# Reading a minibinder's interface with MutT, substitution by substitution

The target is a protein annotated as DNA mismatch repair protein MutT, from an Acidimicrobiaceae bacterium, possibly just one domain of it: MTVESKERPECIEAAGGVVTDLSKGKPRYLLIHRPRYDDWSLPKGKLNRAEKHRDAALREVKEETGFVCDVLARLSPVNYITPNGNPKQVKYWLMEARGGEFVRNDEVDAVTWVKRSKALTMLTHVHDQAVLVEAHLLIKELGRQAKNETDD

The starting design is a minibinder of 63 residues: MFTEEDMKQEFNRFLRLIARYLKETGDLDEAFKDLKDVEKVFKDFPGNYDEAKKLIKKIIKEQ

This is the structural model for those sequences.
């Protein structure tokens, strides 16, 4: 007894961002606190029906953190199994905050801007730590590429 | 949860980024800071982190 009414895969698809403030010396990264899990994490959420991952990432960042961002680059996806046994993939983008402000909501009760080392100690989950390290390295690479183009 | 192969691929990708930036800037102290972060994130990686450090140093010398 099976109903085949949907084309949706069993894998949970989500998208999120590593939101940065690059306006001052060393980059700062935006972390969110989720009271339900009592964790510090990166903003992310499930896709809406027919939504592209990049659009979902920007929407979820704005919904959870209040910030409107520019996308700088794509980051590597994260794959894991939820506690309920469901496979989940999260696609991440490196983002720069351009405006907005945090307003507390049911999912997120605090945000904080922290430098890399503190972000790595605060992030609860190893998957988020790996994405943050990638973001840090990519910011340095993008800065190198921009300098080379200008010096031509 | 990463597979062993996924962790190896991520680890190697991060090392290439570190090496490229080090080659361009010559900032060895920053490269070791980045390596320390990679070691922290991949502390259970079955590979040899000393081998990764040796590879980065070899890349620098060849340039």
């Amino acid at each position: 007894m099976t109903v085949e009414s949907k084309e949706r895969p069993e894998c949970i698809e989500a998208a999120g961002g590593v939101v940065t403030d690059l306006s001052k010396g060393k980059p700062r990264y935006l972390l969110i606190h989720r009271p339900r899990y009592d964790d510090w994490s990166l903003p992310k959420g499930k896709l809406n029906r027919a939504e592209k991952h990049r659009d979902a990432a920007l929407r979820e960042v704005k919904e959870e953190t209040g910030f409107v961002c520019d996308v700088l680059a794509r980051l590597s996806p994260v794959n894991y199994i939820t506690p309920n046994g469901n496979p989940k993939q999260v696609k991440y983008w490196l983002m720069e905050a351009r405006g907005g402000e945090f307003v507390r909501n049911d999912e997120v009760d605090a945000v904080t801007w922290v430098k890399r080392s503190k972000a790595l100690t605060m992030l609860t989950h190893v998957h988020d730590q790996a994405v943050l390290v990638e973001a840090h390295l990519l910011i340095k690479e993008l800065g190198r590429q921009a300098k080379n183009e200008t010096d031509d | 949860m990463f597979t062993e192969e996924d962790m190896k691929q991520e680890f190697n990708r991060f090392l290439r980024l570190i090496a490229r930036y080090l080659k361009e800037t010559g900032d060895l102290d920053e490269a070791f800071k980045d390596l320390k972060d990679v070691e922290k994130v991949f502390k259970d990686f079955p590979g040899n982190y000393d081998e990764a450090k040796k590879l980065i140093k070899k890349i620098i010398k060849e340039q």

The site centers on a helical stretch of the target from Val126 to Glu141, where hydrophobic side chains mingle with charged ones. Nearby lie the target's helical Arg116 and Leu120, a loop bearing Ser76, and a strand from Val78 to Ile81. The binder faces this surface with two helices and its N-terminal loop.

All structures and binding effects here are computed, and none has been measured. Each round alters the best design so far, called the incumbent, and is compared with it.

## Round 1: Positions 2 and 18

Q: What happens with methionine in place of Phe2 and valine in place of Ile18? The binder's Phe2, in the N-terminal loop, grazes the target's Asn79, while Ile18, in the first helix, rests against the target's Leu137.

A: The variant comes out behind in the prediction, and the starting design stays. No reliable pose emerges. Valine is one carbon smaller than isoleucine and may cover Leu137 less well, though this pair alone cannot establish that.

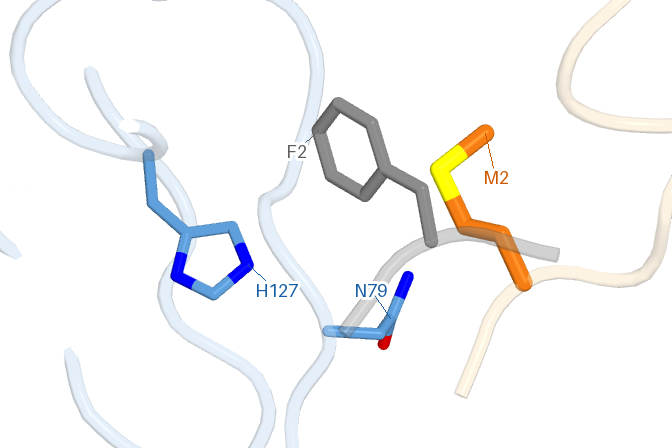
Methionine in place of Phe2 near the target's Asn79 and His127, overlaid on the incumbent's pose, with the old side chain gray, the new one orange and target residues blue. The close-ups each come from a single predicted structure, whose polar contacts are dashed; the description keeps to bonds found in a majority of the models.

## Round 2: Position 2

Q: What does methionine in place of Phe2 do alone, given the ring's faint contact with the target's Asn79?

A: The prediction is about level, and the incumbent stays. The methionine cannot be placed with confidence, but the tie suggests that the ring contributes little and that valine at position 18 accounts for the setback in round 1.

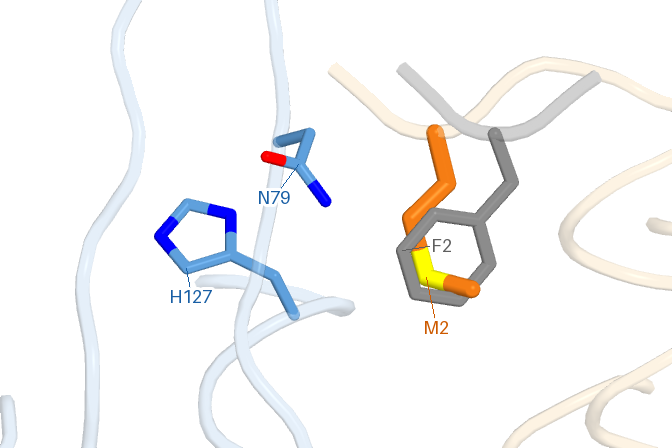
Methionine in place of Phe2, with the target's Asn79 and His127.

## Round 3: Positions 2 and 17

Q: How does the binder fare with glutamine in place of Phe2 and phenylalanine in place of Leu17? Phe2 only brushes the target's Asn79, whereas Leu17, in the first helix, lies against the target's Leu137.

A: This is expected to be a weaker binder and is dropped. Its pose is uncertain. A rigid ring may fit poorly where leucine meets leucine, but the glutamine could also contribute.

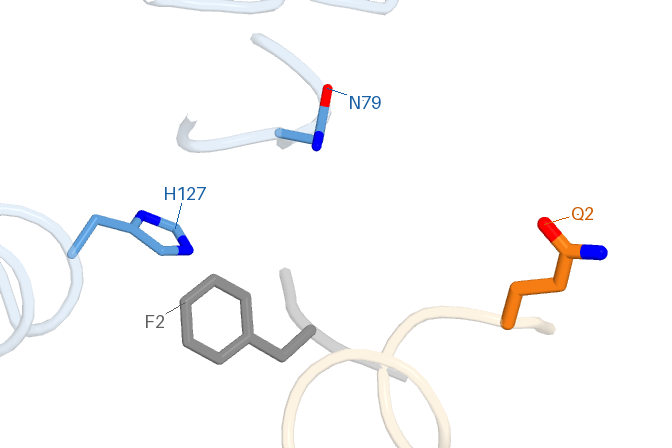
Glutamine in place of Phe2 near the target's Asn79 and His127, overlaid on the incumbent's pose.

## Round 4: Position 37

Q: What comes of glutamate in place of Asp37? This aspartate, in the binder's second helix, forms a salt bridge with the target's Arg116 and touches its Leu120.

A: The prediction puts the variant behind, so aspartate stays. There is no dependable pose to inspect. Since the charge is unchanged, length is the likely issue: an extra methylene may carry the carboxylate beyond its best position beside Arg116.

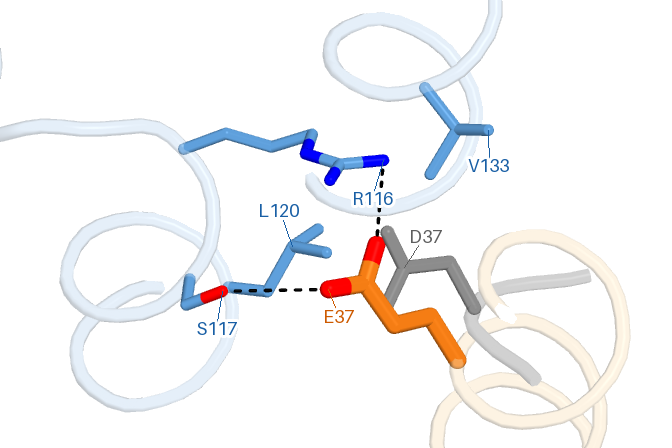
Glutamate in place of Asp37, with the target's Arg116, Ser117, Leu120 and Val133.

## Round 5: Positions 30 and 37

Q: What about aspartate in place of Glu30 together with glutamate in place of Asp37? From the binder's second helix, Glu30 pairs with the target's Lys140, and Asp37 meets its Arg116 and Leu120.

A: A weaker binder is expected, with no trustworthy pose, and neither substitution is kept. Glutamate at position 37 already trails on its own, so this says little about shortening Glu30.

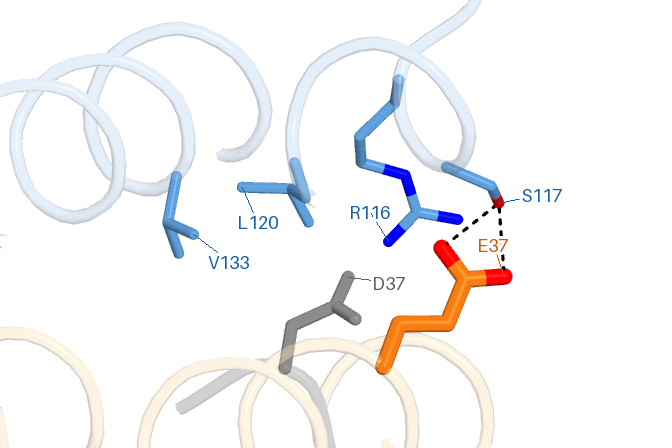
Glutamate in place of Asp37 in the double variant, with the target's Arg116, Ser117, Leu120 and Val133.

## Round 6: Positions 2 and 24

Q: What follows from asparagine in place of Phe2 and lysine in place of Glu24? Phe2 skims the target's Asn79, and Glu24, in the binder's first helix, lies against the target's Arg144 in a salt bridge.

A: The pair comes out ahead in the prediction and becomes the incumbent. Neither new residue touches the target consistently, and the binder's Arg13 loses a hydrogen bond to the target's Ser76. The contacts do not explain the gain, and neither substitution can take sole credit.

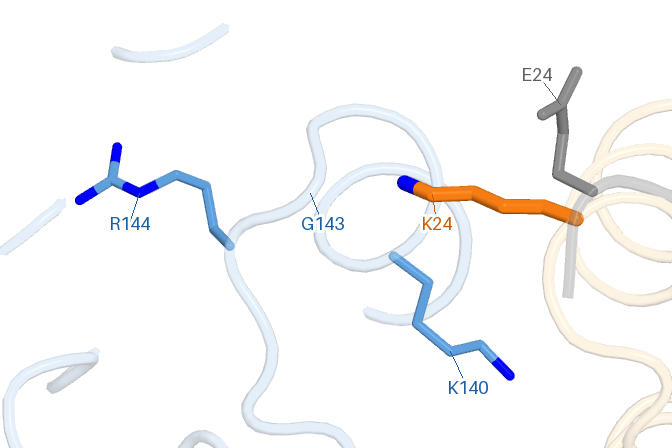
Lysine in place of Glu24, with the target's Lys140, Gly143 and Arg144.

## Round 7: Positions 24 and 33

Q: What is the effect of tyrosine in place of both Lys24 and Lys33? The binder's Lys24 has no lasting target contact, and Lys33, in the second helix, just reaches the target's Arg116 and Asp151.

A: The variant falls far behind in the prediction and is set aside, without a reliable pose. Such sparse contacts offer no explanation, although trading two positive charges for aromatic rings could affect the binder's own stability or overall electrostatics.

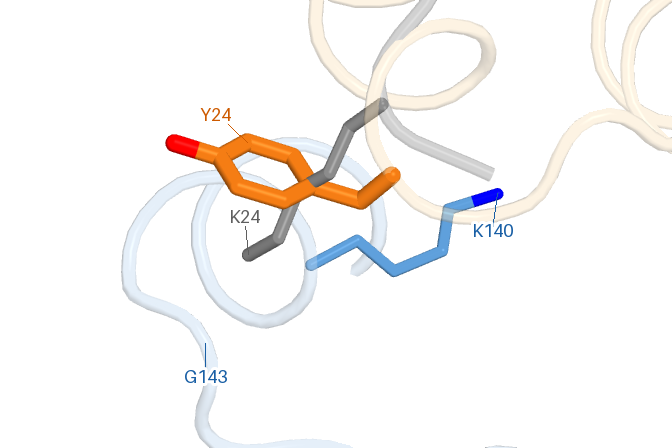
Tyrosine in place of Lys24 near the target's Lys140 and Gly143, overlaid on the incumbent's pose.

## Round 8: Positions 24 and 41

Q: Where does glutamate in place of Lys24, with methionine in place of Val41, leave the design? Lys24 makes no consistent target contact, while Val41, in the binder's second helix, sits against the target's Gln129 and Ala130.

A: It is expected to be a much weaker binder, so the incumbent holds. The pose is unresolved. Methionine may be too long for valine's niche, but restoring glutamate also undoes part of round 6, and the effects cannot be separated.

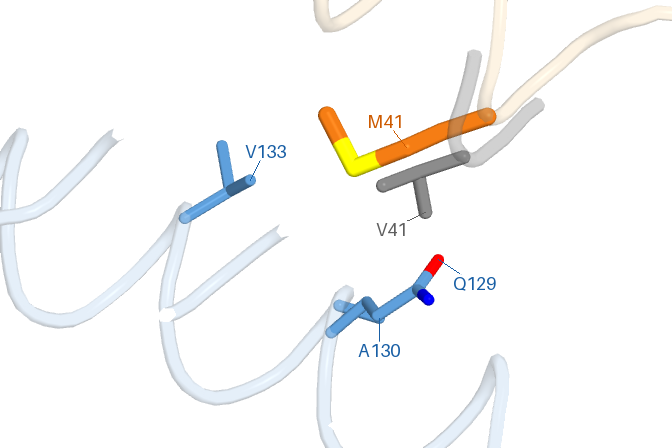
Methionine in place of Val41 near the target's Gln129, Ala130 and Val133, overlaid on the incumbent's pose.

## Round 9: Position 17

Q: What does glutamate in place of Leu17 do? In the incumbent, this leucine touches the target's Leu137 and Glu141.

A: The prediction leaves the variant far behind, and leucine stays. No convincing pose appears. Glutamate would put a charge against hydrophobic Leu137 and beside the like charge of Glu141, both plausible costs.

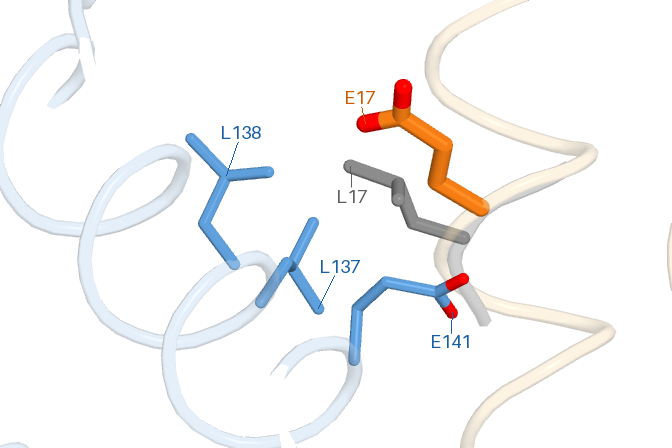
Glutamate in place of Leu17 near the target's Leu137, Leu138 and Glu141, overlaid on the incumbent's pose.

## Round 10: Positions 10 and 13

Q: How do aspartate in place of Glu10 and glutamine in place of Arg13 play out? Both positions face the target's Glu134 from the binder's first helix: Glu10 holds a like charge nearby, and Arg13 lies against it in a salt bridge.

A: A much weaker binder is expected, and the pair is discarded. With no secure pose, the cause is open. Aspartate keeps a negative charge near Glu134 and is a poorer helix former, which may matter more once the neighboring positive charge is gone.

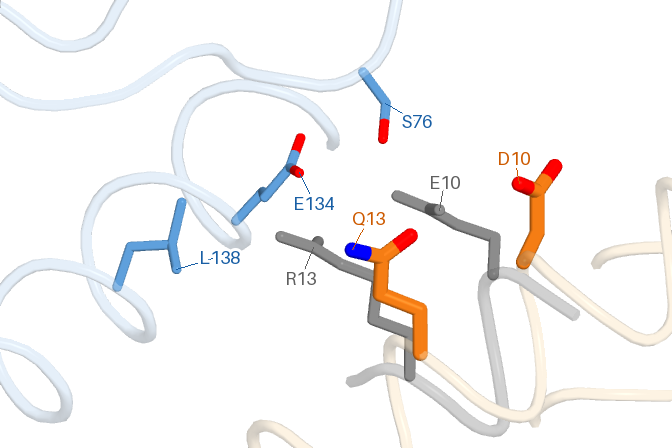
Aspartate in place of Glu10 and glutamine in place of Arg13 near the target's Ser76, Glu134 and Leu138, overlaid on the incumbent's pose.

## Round 11: Positions 13 and 20

Q: What happens with histidine in place of both Arg13 and Arg20? These first-helix arginines form salt bridges with the target's Glu134 and Glu141, respectively.

A: The variant comes out behind in the prediction, its pose uncertain, and both arginines stay. Histidine is shorter and mostly neutral, so it probably replaces neither bridge, though the two losses need not matter equally.

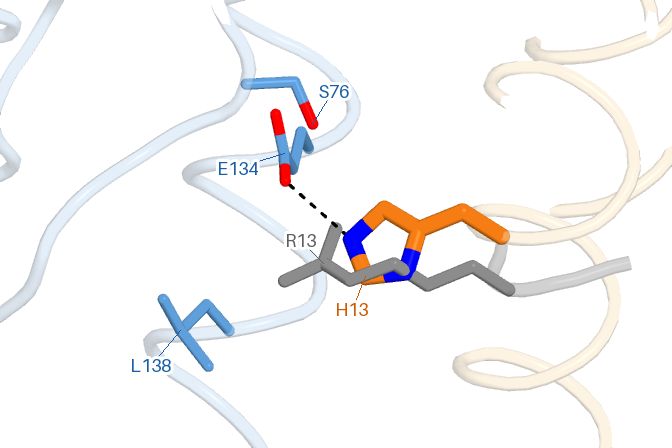
Histidine in place of Arg13, with the target's Ser76, Glu134 and Leu138.

## Round 12: Positions 2 and 10

Q: What comes of leucine in place of Asn2 and methionine in place of Glu10? The binder's Asn2 has no regular partner on the target, and Glu10 sits near the target's negatively charged Glu134.

A: This is expected to be a stronger binder and takes over as incumbent. Leu2 now rests on the target's His127, and Met10 on its Ala130. Added hydrophobic contact and relief from charge repulsion are both plausible reasons, with the credit belonging to the pair.

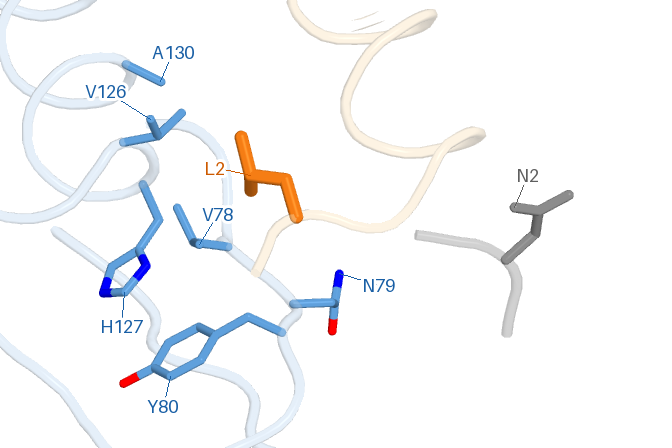
Leucine in place of Asn2 near the target's Val78, Asn79, Tyr80, Val126, His127 and Ala130, with the earlier binder overlaid on the variant's pose.

## Round 13: Positions 13 and 21

Q: How does the design respond to tryptophan in place of Arg13 and leucine in place of Tyr21? In the binder's first helix, Arg13 pairs with the target's Glu134, and Tyr21 lies against the target's Lys140.

A: It lands far behind in the prediction and is not kept. The pose is unreliable. Tryptophan may be too bulky here, or leucine may miss the contact that a flat ring makes along a lysine side chain.

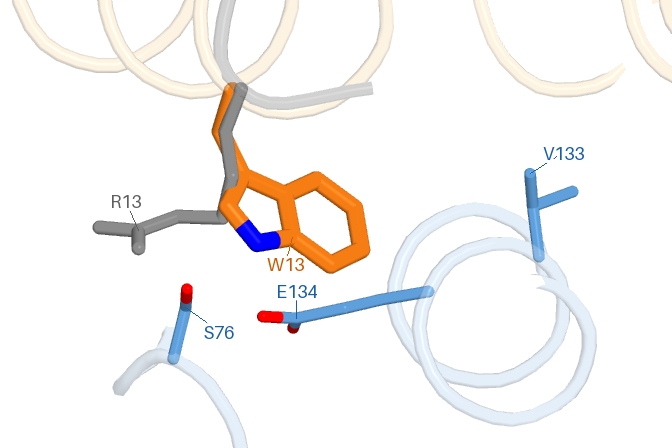
Tryptophan in place of Arg13 near the target's Ser76, Val133 and Glu134, overlaid on the incumbent's pose.

## Round 14: Position 14

Q: What does leucine in place of Phe14 do? This ring, in the binder's first helix, contacts the target's Ala130, Val133, Glu134 and Leu137.

A: The variant comes out ahead in the prediction and becomes the incumbent. Leu14 retains those contacts except Ala130, which the binder's Phe42 now touches. The binder's Asp34 also gains a hydrogen bond to the target's His136. A smaller hydrophobic side chain may let the second helix settle more snugly.

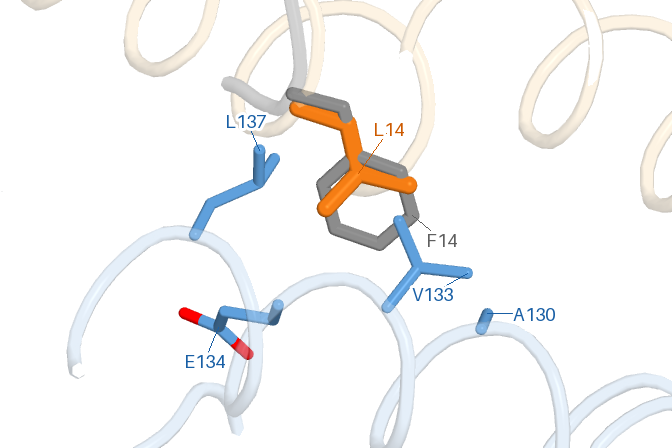
Leucine in place of Phe14, with the target's Ala130, Val133, Glu134 and Leu137.

## Round 15: Position 3

Q: What is the effect of glutamine in place of Thr3, a binder loop residue in slight contact with the target's Asn79?

A: Predicted binding is essentially unchanged, so threonine stays. Gln3 reaches the target's Tyr80, and the binder's Asp6 gains a hydrogen bond to the backbone of Asn79, but Leu2 loses contact with the target's His127. These changes may cancel out.

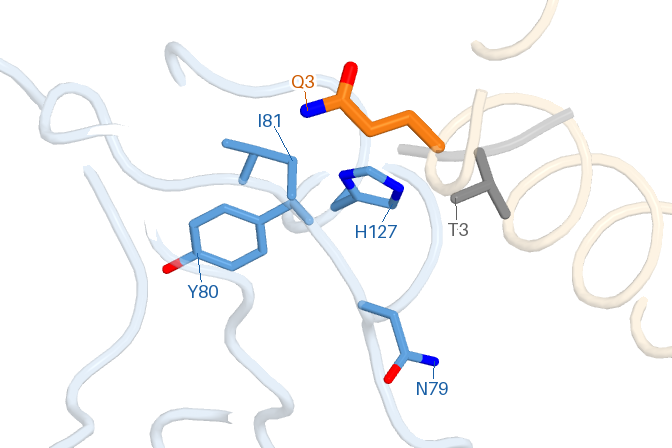
Glutamine in place of Thr3, with the target's Asn79, Tyr80, Ile81 and His127.

## Round 16: Position 13

Q: What happens with asparagine in place of Arg13? In the incumbent, this arginine hydrogen-bonds to the target's Ser76 and forms a salt bridge with its Glu134.

A: The two designs come out about even in the prediction, and arginine stays. Asn13 keeps the Ser76 bond without the salt bridge, while the binder's Met10 picks up the target's His127. The bridge thus looks dispensable here, so its loss alone may not explain rounds 10, 11 and 13.

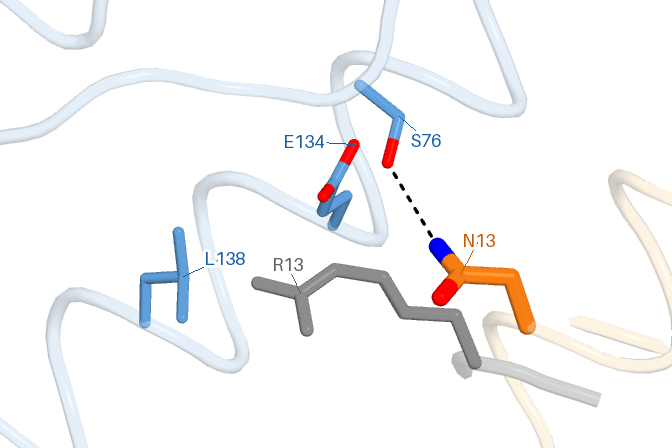
Asparagine in place of Arg13, with the target's Ser76, Glu134 and Leu138.

## What this target wants from a binder

The best design overall comes from round 14: MLTEEDMKQMFNRLLRLIARYLKKTGDLDEAFKDLKDVEKVFKDFPGNYDEAKKLIKKIIKEQ

It carries leucine in place of Phe2, methionine in place of Glu10, leucine in place of Phe14 and lysine in place of Glu24. It comes out far ahead of the start in the prediction, with a confidently modelled interface.

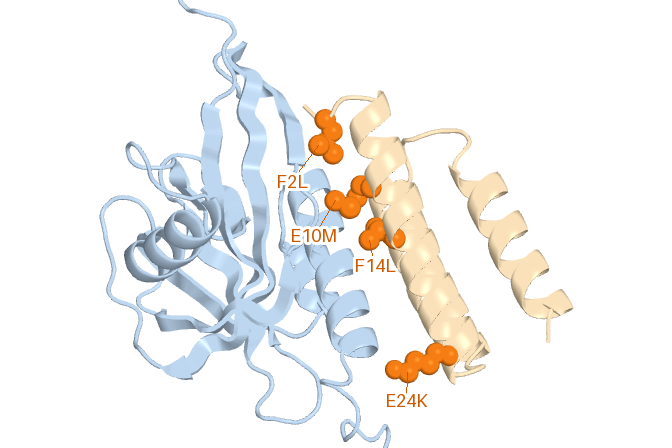
The whole final complex, with the target pale blue, the binder pale orange and side chains that differ from the start as orange spheres.

The predictions favor a center of medium-sized aliphatic side chains, with the binder's Leu14, Leu17 and Ile18 gathered on the target's Leu137. The binder's Met10, Val41 and Phe42 surround the target's Ala130. Near the N-terminus, Leu2 meets the target's His127, Met7 meets its Val126, and Met1 and Asp6 hydrogen-bond to its strand.

Around the rim, the favored design matches charges: the binder's Asp37 with the target's Arg116, Glu30 and Asp34 with its Lys140, and Arg20 with its Glu141. The binder's Tyr21 lies along Lys140 and Glu141. Position 13 accepts arginine or asparagine, both able to hydrogen-bond to the target's Ser76, while Lys24 stays without a clear interface role.

The predictions argue most directly against glutamate at binder positions 17 and 37, and prefer leucine to phenylalanine at 14. Less directly, they discourage shrinking Ile18 or leaving an acid at position 10 beside the target's Glu134.